An antibody Fv against a helix-turn-helix transcriptional regulator

A surface that mixes carboxylates, exposed backbone and small aliphatic side chains poses an awkward problem: a binder has to displace water from the nonpolar parts without leaving the polar groups unpartnered. That is the situation at this site, formed by helices and loops of a helix-turn-helix transcriptional regulator from Actinomycetes. All structures and binding effects here are predicted by computation, not measured in the laboratory.

Target sequence: MPTETTSTRAPSGARSLEHPDRADIRLADVLHALADPMRLRIVRVLAAAEGELNCADIELPVSKSTCTHHFRVLREHGVIHQLYRGTAKMNGLRRDDLEELFPGLIDSVLRAADLQADRLGEE

Starting Fv: VH: QVQLVESGGGVVQPGRSLRLSCAASGFTFSDYDMHWVRQTTGKGLEWVAIIKPKRDKKYYADSVKGRLTISRDNSKNTLYLQMNSLRVEDTALYYCARGPEYIPFLKYEIEIWGQGTMVTVSS VL: DIQMTQSPSTLSASVGDRVTITCRASQSISTNLAWYQQKPGKAPNLLIYKASNLQSGVPSRFSGSGSGTEFTLTISSLQPDDFATYYCQQYNNGYTFGQGTRVEIK

The two are predicted to dock like this:
């Protein structure tokens, strides 16, 4: 009788990305994630866009590895969700979660960023 | 209806200057990326320059840096290309072009093209 | 500098033929690629953006595919209006056009 071999599974999380549950998102972590000019730019673009974007869609004046780091910080602090579509990481703002936990926060930050950009002549 | 109408082309000797204009209508001119693109029978299409919305940030192809200057006058809905120290290789049909609806820091294709104005640089 | 190489340079075809044009980038451009059609004496028209999205008003016989470094424009059934020159363009870093592919009647 042939012996059935054991099944071998890929390690859990091989292509998965860790995200905090809604209940675990902390205000201080969100504020920390937003306090960097590149991460604030990422969030502004994601908030304005319909649907999800990959890193290559956004003009960031940083290296690919620095770009990857910024997206990881945003993900791990609960500001964005990431998922793979094929080999591309797609990113979206966790707006509904953030609005439930911190009403008005994201909109106020984005409005403030726009007002500052106008005042200082920056993009 | 969106329209882009170029003017100011002509025949000039090497080393001379020309200023091209592009009259824009049918959209909020100040809110869009605006481009110059040129075309020759030998080299096909070559991107020349872009001017970004609001803060007039400008980028140029390496082949024209220091000699060609893109600018715009939002009060007149007009895009300009100042062409100095012209060379025979600058001979081309010059198109004014517009990007699609703009979200800051997204990367965009060119969407709308004018019909072009011809620049001939010859002795 | 991202270089874009189109093939073939010229393509002879008959009405009703399936036409395929390829475009290769010297480095990954994700899906930041557009296709343009240009008829003699006319400005280019946008056909496809983001590698595969059909611009409004473009017939459904046109389609685009690819990501990274390899991209394809397909015309499923060539029509008389489709005899033109086609250009790809990357917009991932700067702006670079391919050299063009002229589609002419056999």
């Amino acid at each position: 009788m042939p012996t059935e071999t054991t099944s071998t599974r890929a390690p859990s999380g091989a292509r998965s990305l860790e995200h905090p549950d809604r209940a675990d998102i902390r205000l201080a972590d969100v504020l920390h994630a937003l306090a960097d000019p590149m991460r604030l730019r990422i969030v502004r673009v994601l908030a304005a866009a319909e649907g999800e974007l990959n890193c290559a869609d956004i003009e960031l004046p940083v290296s690919k590895s620095t770009c990857t780091h910024h997206f990881r910080v945003l993900r791990e602090h609960g500001v964005i969700h990431q998922l793979y579509r094929g080999t591309a990481k797609m990113n979206g703002l966790r707006r509904d979660d953030l609005e439930e936990l911190f009403p008005g926060l994201i909109d106020s930050v984005l409005r403030a960023a726009d007002l500052q950009a106008d005042r200082l002549g920056e993009e | 209806q969106v329209q882009l109408v170029e003017s100011g082309g002509g025949v000039v000797q090497p080393g001379r200057s020309l200023r091209l204009s592009c009259a824009a209508s049918g959209f909020t001119f100040s809110d869009y990326d605006m481009h110059w693109v040129r075309q020759t029978t030998g080299k096909g299409l070559e991107w020349v320059a872009i001017i970004k919305p609001k803060r007039d940030k400008k980028y140029y192809a390496d082949s024209v840096k220091g000699r060609l200057t893109i600018s715009r006058d939002n009060s007149k809905n007009t895009l300009y290309l100042q062409m100095n120290s012209l060379r025979v290789e600058d001979t081309a049909l010059y198109y004014c072009a517009r990007g699609p609806e703009y979200i800051p820091f997204l990367k965009y294709e060119i969407e709308i093209w004018g019909q072009g104005t011809m620049v001939t640089v010859s002795s | 500098d991202i270089q874009m190489t189109q093939s073939p340079s010229t393509l002879s075809a008959s009405v009703g033929d399936r036409v395929t044009i390829t475009c290769r980038a010297s480095q990954s451009i994700s899906t930041n690629l557009a296709w343009y059609q240009q008829k003699p004496g006319k400005a280019p028209n946008l056909l496809i953006y983001k590698a595969s999205n059909l611009q409004s008003g473009v017939p459904s016989r046109f389609s685009g595919s690819g990501s990274g470094t390899e991209f394809t424009l397909t015309i499923s059934s060539l029509q008389p209006d489709d005899f033109a020159t086609y250009y790809c363009q990357q917009y991932n870093n700067g702006y670079t056009f391919g050299q063009g592919t002229r589609v002419e009647i056999k």

Binder residues are marked HC (heavy chain) or LC (light chain), unmarked residues belong to the target, and numbering is sequential along each chain. Each trial mutates the reference, the best design so far, which is initially the starting Fv.

In trial 1, LC serine 30 to aspartate is predicted to make binding far looser. The serine, in CDR-L1, hydrogen bonds to Asn54, whereas the mutant cannot be placed reliably on the target. A carboxylate may be unwelcome so near Asp57.

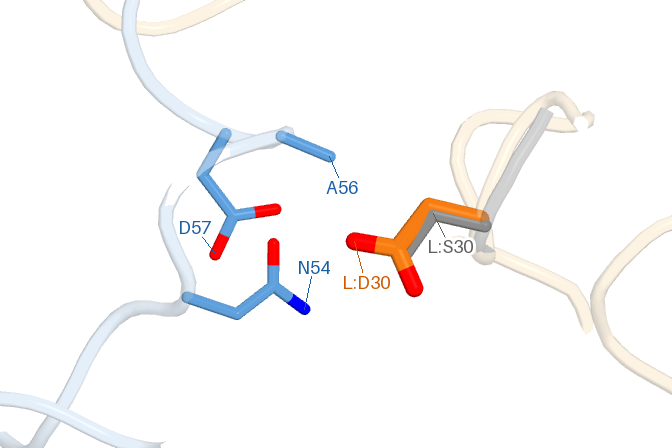
LC serine 30 (gray) to aspartate (orange), overlaid on the reference pose, with target Asn54, Ala56 and Asp57 in blue. These views use one predicted model apiece and draw its polar contacts as dashes; the text counts only contacts that most of the models share.

Trial 2, HC isoleucine 103 to proline, performs far worse than the reference in the model. This CDR-H3 isoleucine rests against helical Ala48 and Ala49. The mutant has no dependable pose, perhaps because proline shortens the side chain's reach and constrains the loop.

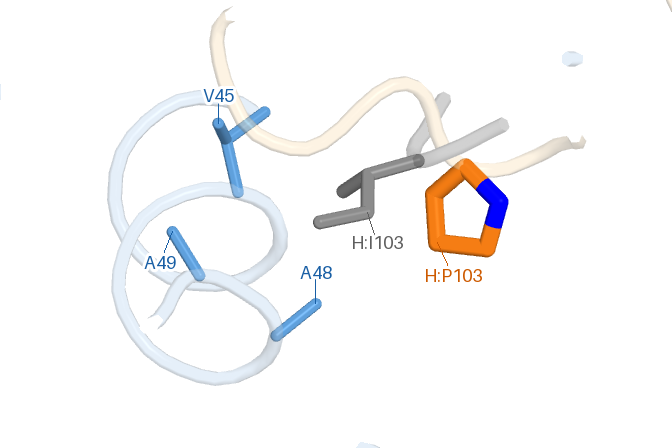
HC isoleucine 103 to proline, overlaid on the reference pose beside Val45, Ala48 and Ala49.

In trial 3, HC isoleucine 103 to alanine makes for a much poorer predicted binder, with no clear docking geometry. Alanine imposes no ring on the backbone, so lost nonpolar bulk is the simpler explanation for both mutations.

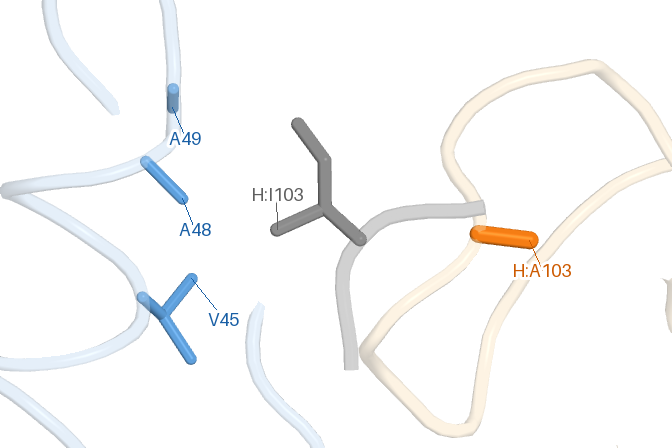
HC isoleucine 103 to alanine, superposed on the reference near Val45, Ala48 and Ala49.

Trial 4, HC leucine 106 to aspartate, is computed to bind far more weakly. The leucine, also in CDR-H3, lies against Val45, Leu53 and Asp57. The mutant's placement is uncertain, but it would presumably bring a charge against hydrocarbon and next to another acid.

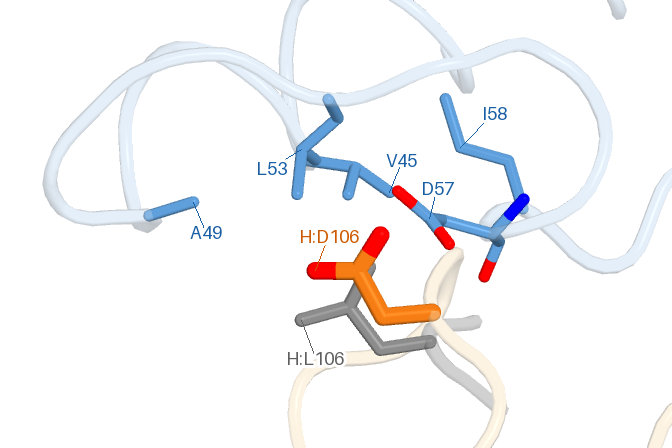
HC leucine 106 to aspartate, overlaid on the reference pose among Val45, Leu53, Asp57 and Ile58.

Introduced in trial 5, HC phenylalanine 105 to valine severely compromises predicted affinity. This CDR-H3 ring contacts Arg41, Val45 and Glu123, while the residue's backbone hydrogen bonds to that of Glu59. Valine yields no convincing complex and is probably too short to span that surface.

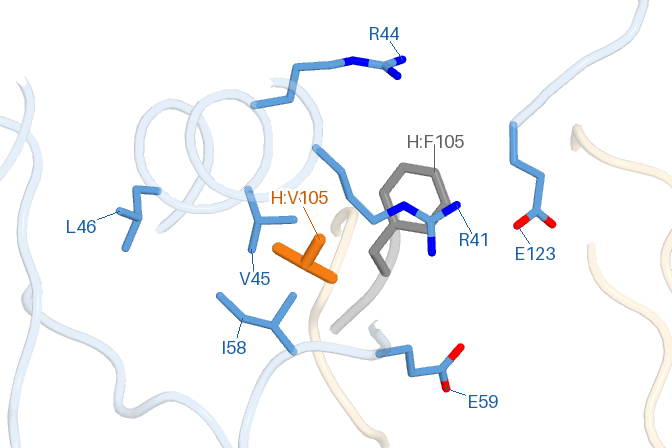
HC phenylalanine 105 to valine, superposed on the reference with Arg41, Val45, Glu59 and Glu123.

With HC lysine 52 to tyrosine, trial 6, the modelled Fv binds much more loosely. The lysine reaches from CDR-H2 to form a salt bridge with Glu59. A neutral phenol cannot supply that charge, which may be why no reliable pose emerges.

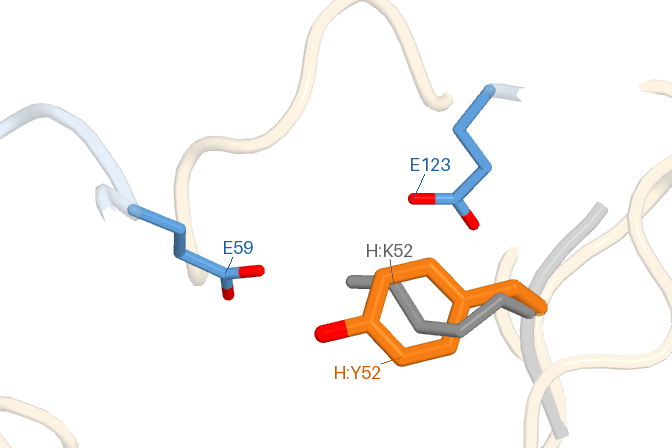
HC lysine 52 to tyrosine, overlaid on the reference pose near Glu59 and Glu123.

Trial 7, LC serine 30 to asparagine, is predicted to perform worse than the reference. An amide could in principle inherit the hydrogen bond to Asn54, but the complex is too uncertain to show it. The penalty is milder than with aspartate, suggesting that charge is only part of the problem.

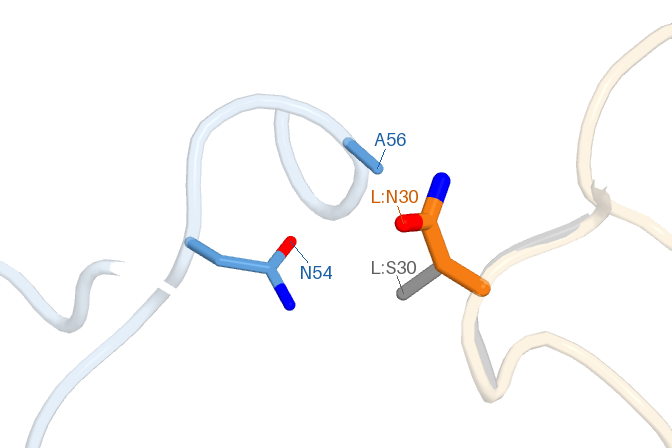
LC serine 30 to asparagine, with Asn54 and Ala56.

In trial 8, LC serine 30 to threonine makes for a far worse binder in the calculation. The hydroxyl that could meet Asn54 survives, yet the pose is undefined. Every replacement tried is larger than serine, so space may be limiting, though the contacts do not establish this.

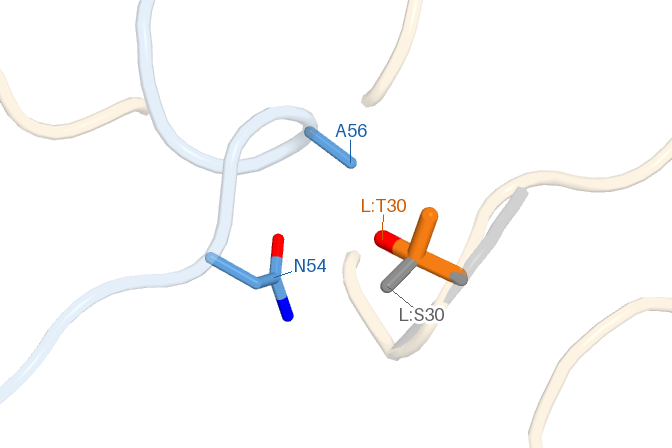
LC serine 30 to threonine, superposed on the reference beside Asn54 and Ala56.

Trial 9, HC glutamate 101 to lysine, is expected to bind more tightly and becomes the reference. Neither residue at this CDR-H3 position touches the target persistently, so contacts do not explain the gain. Reversing the charge might favor approach to an acidic site, or alter the loop's preferred shape.

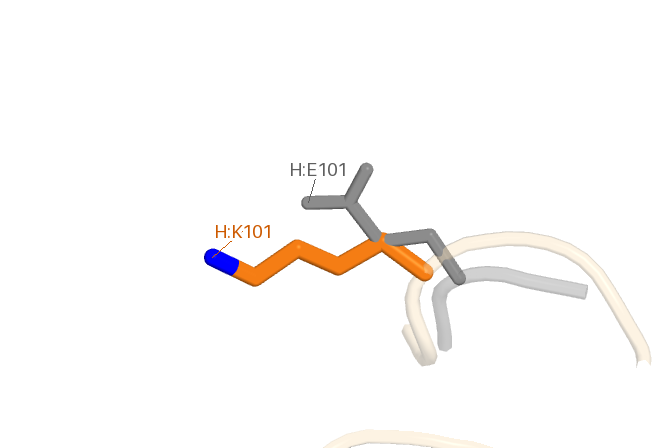
HC glutamate 101 to lysine, with no target residue close enough to draw.

In trial 10, LC asparagine 32 to leucine improves predicted affinity and is carried forward alongside HC Lys101. The CDR-L1 asparagine hydrogen bonds to the backbone of Ala56, whereas leucine packs against that residue. Nonpolar burial plausibly pays better here than a hydrogen bond that must compete with water.

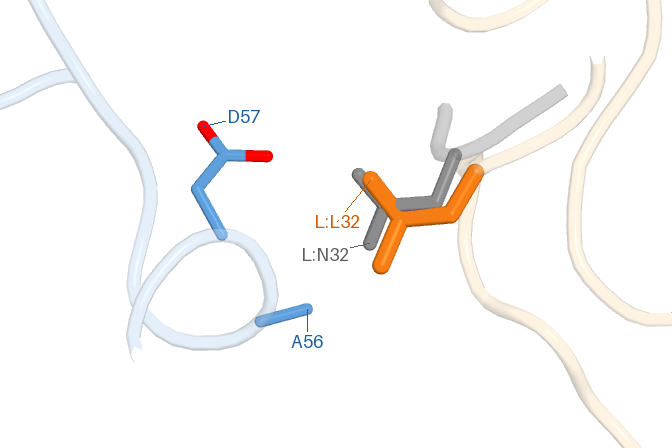
LC asparagine 32 to leucine, with Ala56 and Asp57.

Trial 11, HC phenylalanine 105 to glutamine, loosens modelled binding greatly. No credible arrangement replaces the ring's contacts with Arg41, Val45 and Glu123. Glutamine has more reach than valine, so a broad nonpolar face seems to matter beyond length alone.

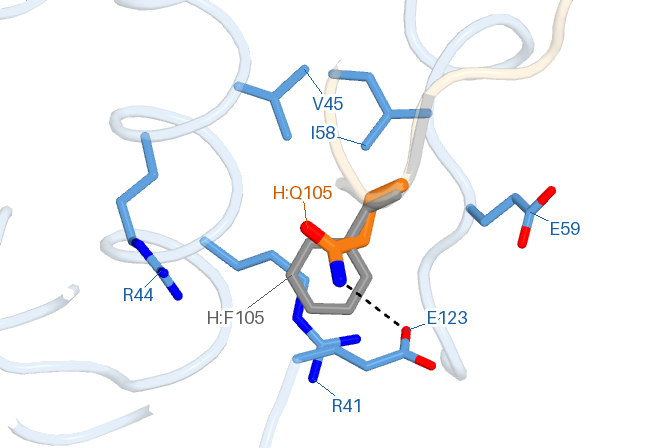
HC phenylalanine 105 to glutamine, with Arg41, Val45, Glu59 and Glu123.

The HC leucine 106 to isoleucine form in trial 12 fares worse than the reference in the prediction. Isoleucine keeps Val45 and Leu53 but loses contact with Asp57, and neighboring HC Lys107 also stops packing against Asp57. Moving the branch toward the backbone apparently disturbs how this stretch seats on the target loop.

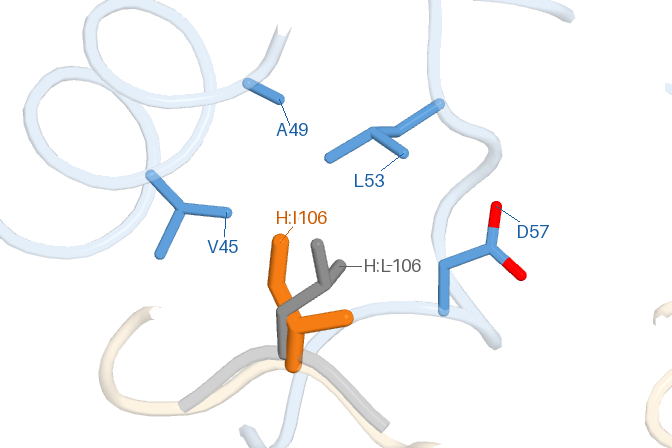
HC leucine 106 to isoleucine, with Val45, Ala49, Leu53 and Asp57.

In trial 13, HC phenylalanine 105 to tryptophan gives a poorer predicted binder. Tryptophan retains the phenylalanine's contacts, including the backbone bond to Glu59, and adds Arg44, while HC Arg55 gains contact with Glu122. These additions do not account for the decline; accommodating the larger ring may cost more than they return.

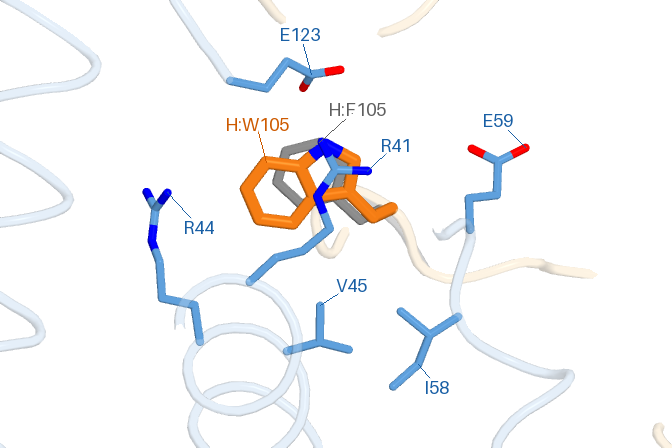
HC phenylalanine 105 to tryptophan, with Arg41, Arg44, Val45, Glu59 and Glu123.

Trial 14, HC phenylalanine 105 to aspartate, is expected to bind far more loosely. Although Arg41 and Arg44 offer positive charge nearby, no trustworthy pose appears. Aspartate probably leaves Val45 uncovered and may be repelled by Glu59 and Glu123.

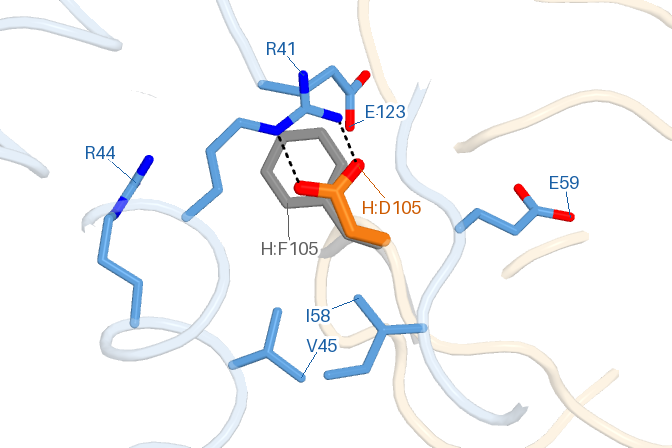
HC phenylalanine 105 to aspartate, with Arg41, Arg44, Val45, Glu59 and Glu123.

In trial 15, LC lysine 50 to tyrosine sharply reduces computed affinity. The CDR-L2 lysine forms a salt bridge with Asp57, and the mutant has no well-defined binding mode. As at HC position 52, an aromatic ring seems a poor substitute for a charge partner.

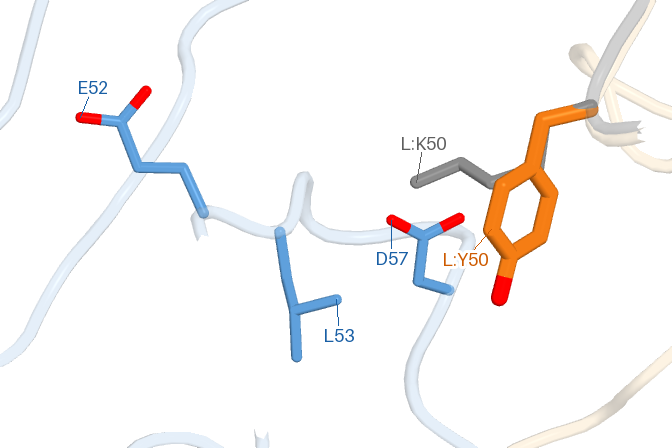
LC lysine 50 to tyrosine, overlaid on the reference pose near Glu52, Leu53 and Asp57.

With HC tyrosine 102 to arginine, trial 16, the Fv is predicted to bind more tightly and becomes the reference. The CDR-H3 tyrosine's hydrogen bond to Glu123 gives way to a salt bridge. HC Lys54 also comes against Glu123, and HC Lys52 recovers its bridge to Glu59, present at the start but missing in the preceding reference. Better charge pairing across this region is the likely benefit.

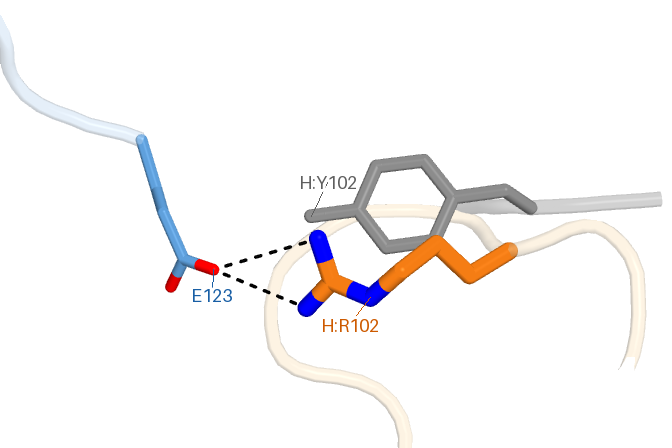
HC tyrosine 102 to arginine, with Glu123.

Trial 17 repeats HC isoleucine 103 to proline on this new reference, and its predicted performance is again far worse. The packing against Ala48 and Ala49 gives way to an unresolved pose, so the gains elsewhere apparently cannot compensate for losing isoleucine.

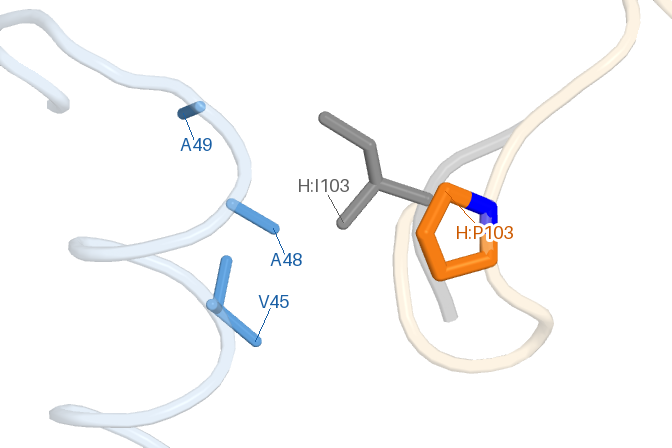
HC isoleucine 103 to proline, superposed on the reference beside Val45, Ala48 and Ala49.

The best design overall is that of trial 16, combining HC glutamate 101 to lysine, LC asparagine 32 to leucine and HC tyrosine 102 to arginine. It is predicted to bind far better than the starting Fv, although confidence in its modelled interface is only moderate.

Final Fv: VH: QVQLVESGGGVVQPGRSLRLSCAASGFTFSDYDMHWVRQTTGKGLEWVAIIKPKRDKKYYADSVKGRLTISRDNSKNTLYLQMNSLRVEDTALYYCARGPKRIPFLKYEIEIWGQGTMVTVSS VL: DIQMTQSPSTLSASVGDRVTITCRASQSISTLLAWYQQKPGKAPNLLIYKASNLQSGVPSRFSGSGSGTEFTLTISSLQPDDFATYYCQQYNNGYTFGQGTRVEIK

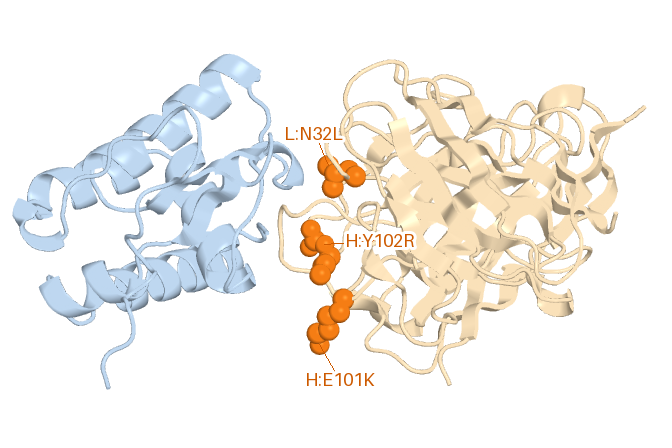
The whole final complex, with the target pale blue, the binder pale orange and the side chains that differ from the start as orange spheres.

The predictions favor a closely fitted nonpolar center in CDR-H3: HC Ile103 on Ala48 and Ala49, HC Phe105 across Arg41, Val45 and Glu123, and HC Leu106 against Val45, Leu53, Asp57 and Ile58. HC Phe105 and HC Lys107 hold the target loop through hydrogen bonds to its backbone. Beside them, the preferred residues are a leucine at LC position 32, covering Ala56, and a small serine at LC position 30, even though its initial bond to Asn54 is not among the final contacts.

Around that center, the models favor positive charge, pairing LC Lys50 with Asp57, HC Lys52 with Glu59, HC Lys54 with Asp118 and HC Arg102 with Glu123, while HC Lys101 helps without steady contact. They disfavor adding acids at the interface, exchanging salt-bridging lysines for tyrosine, enlarging LC Ser30, and reshaping the central hydrophobic residues, even by mutations as conservative as leucine to isoleucine or phenylalanine to tryptophan.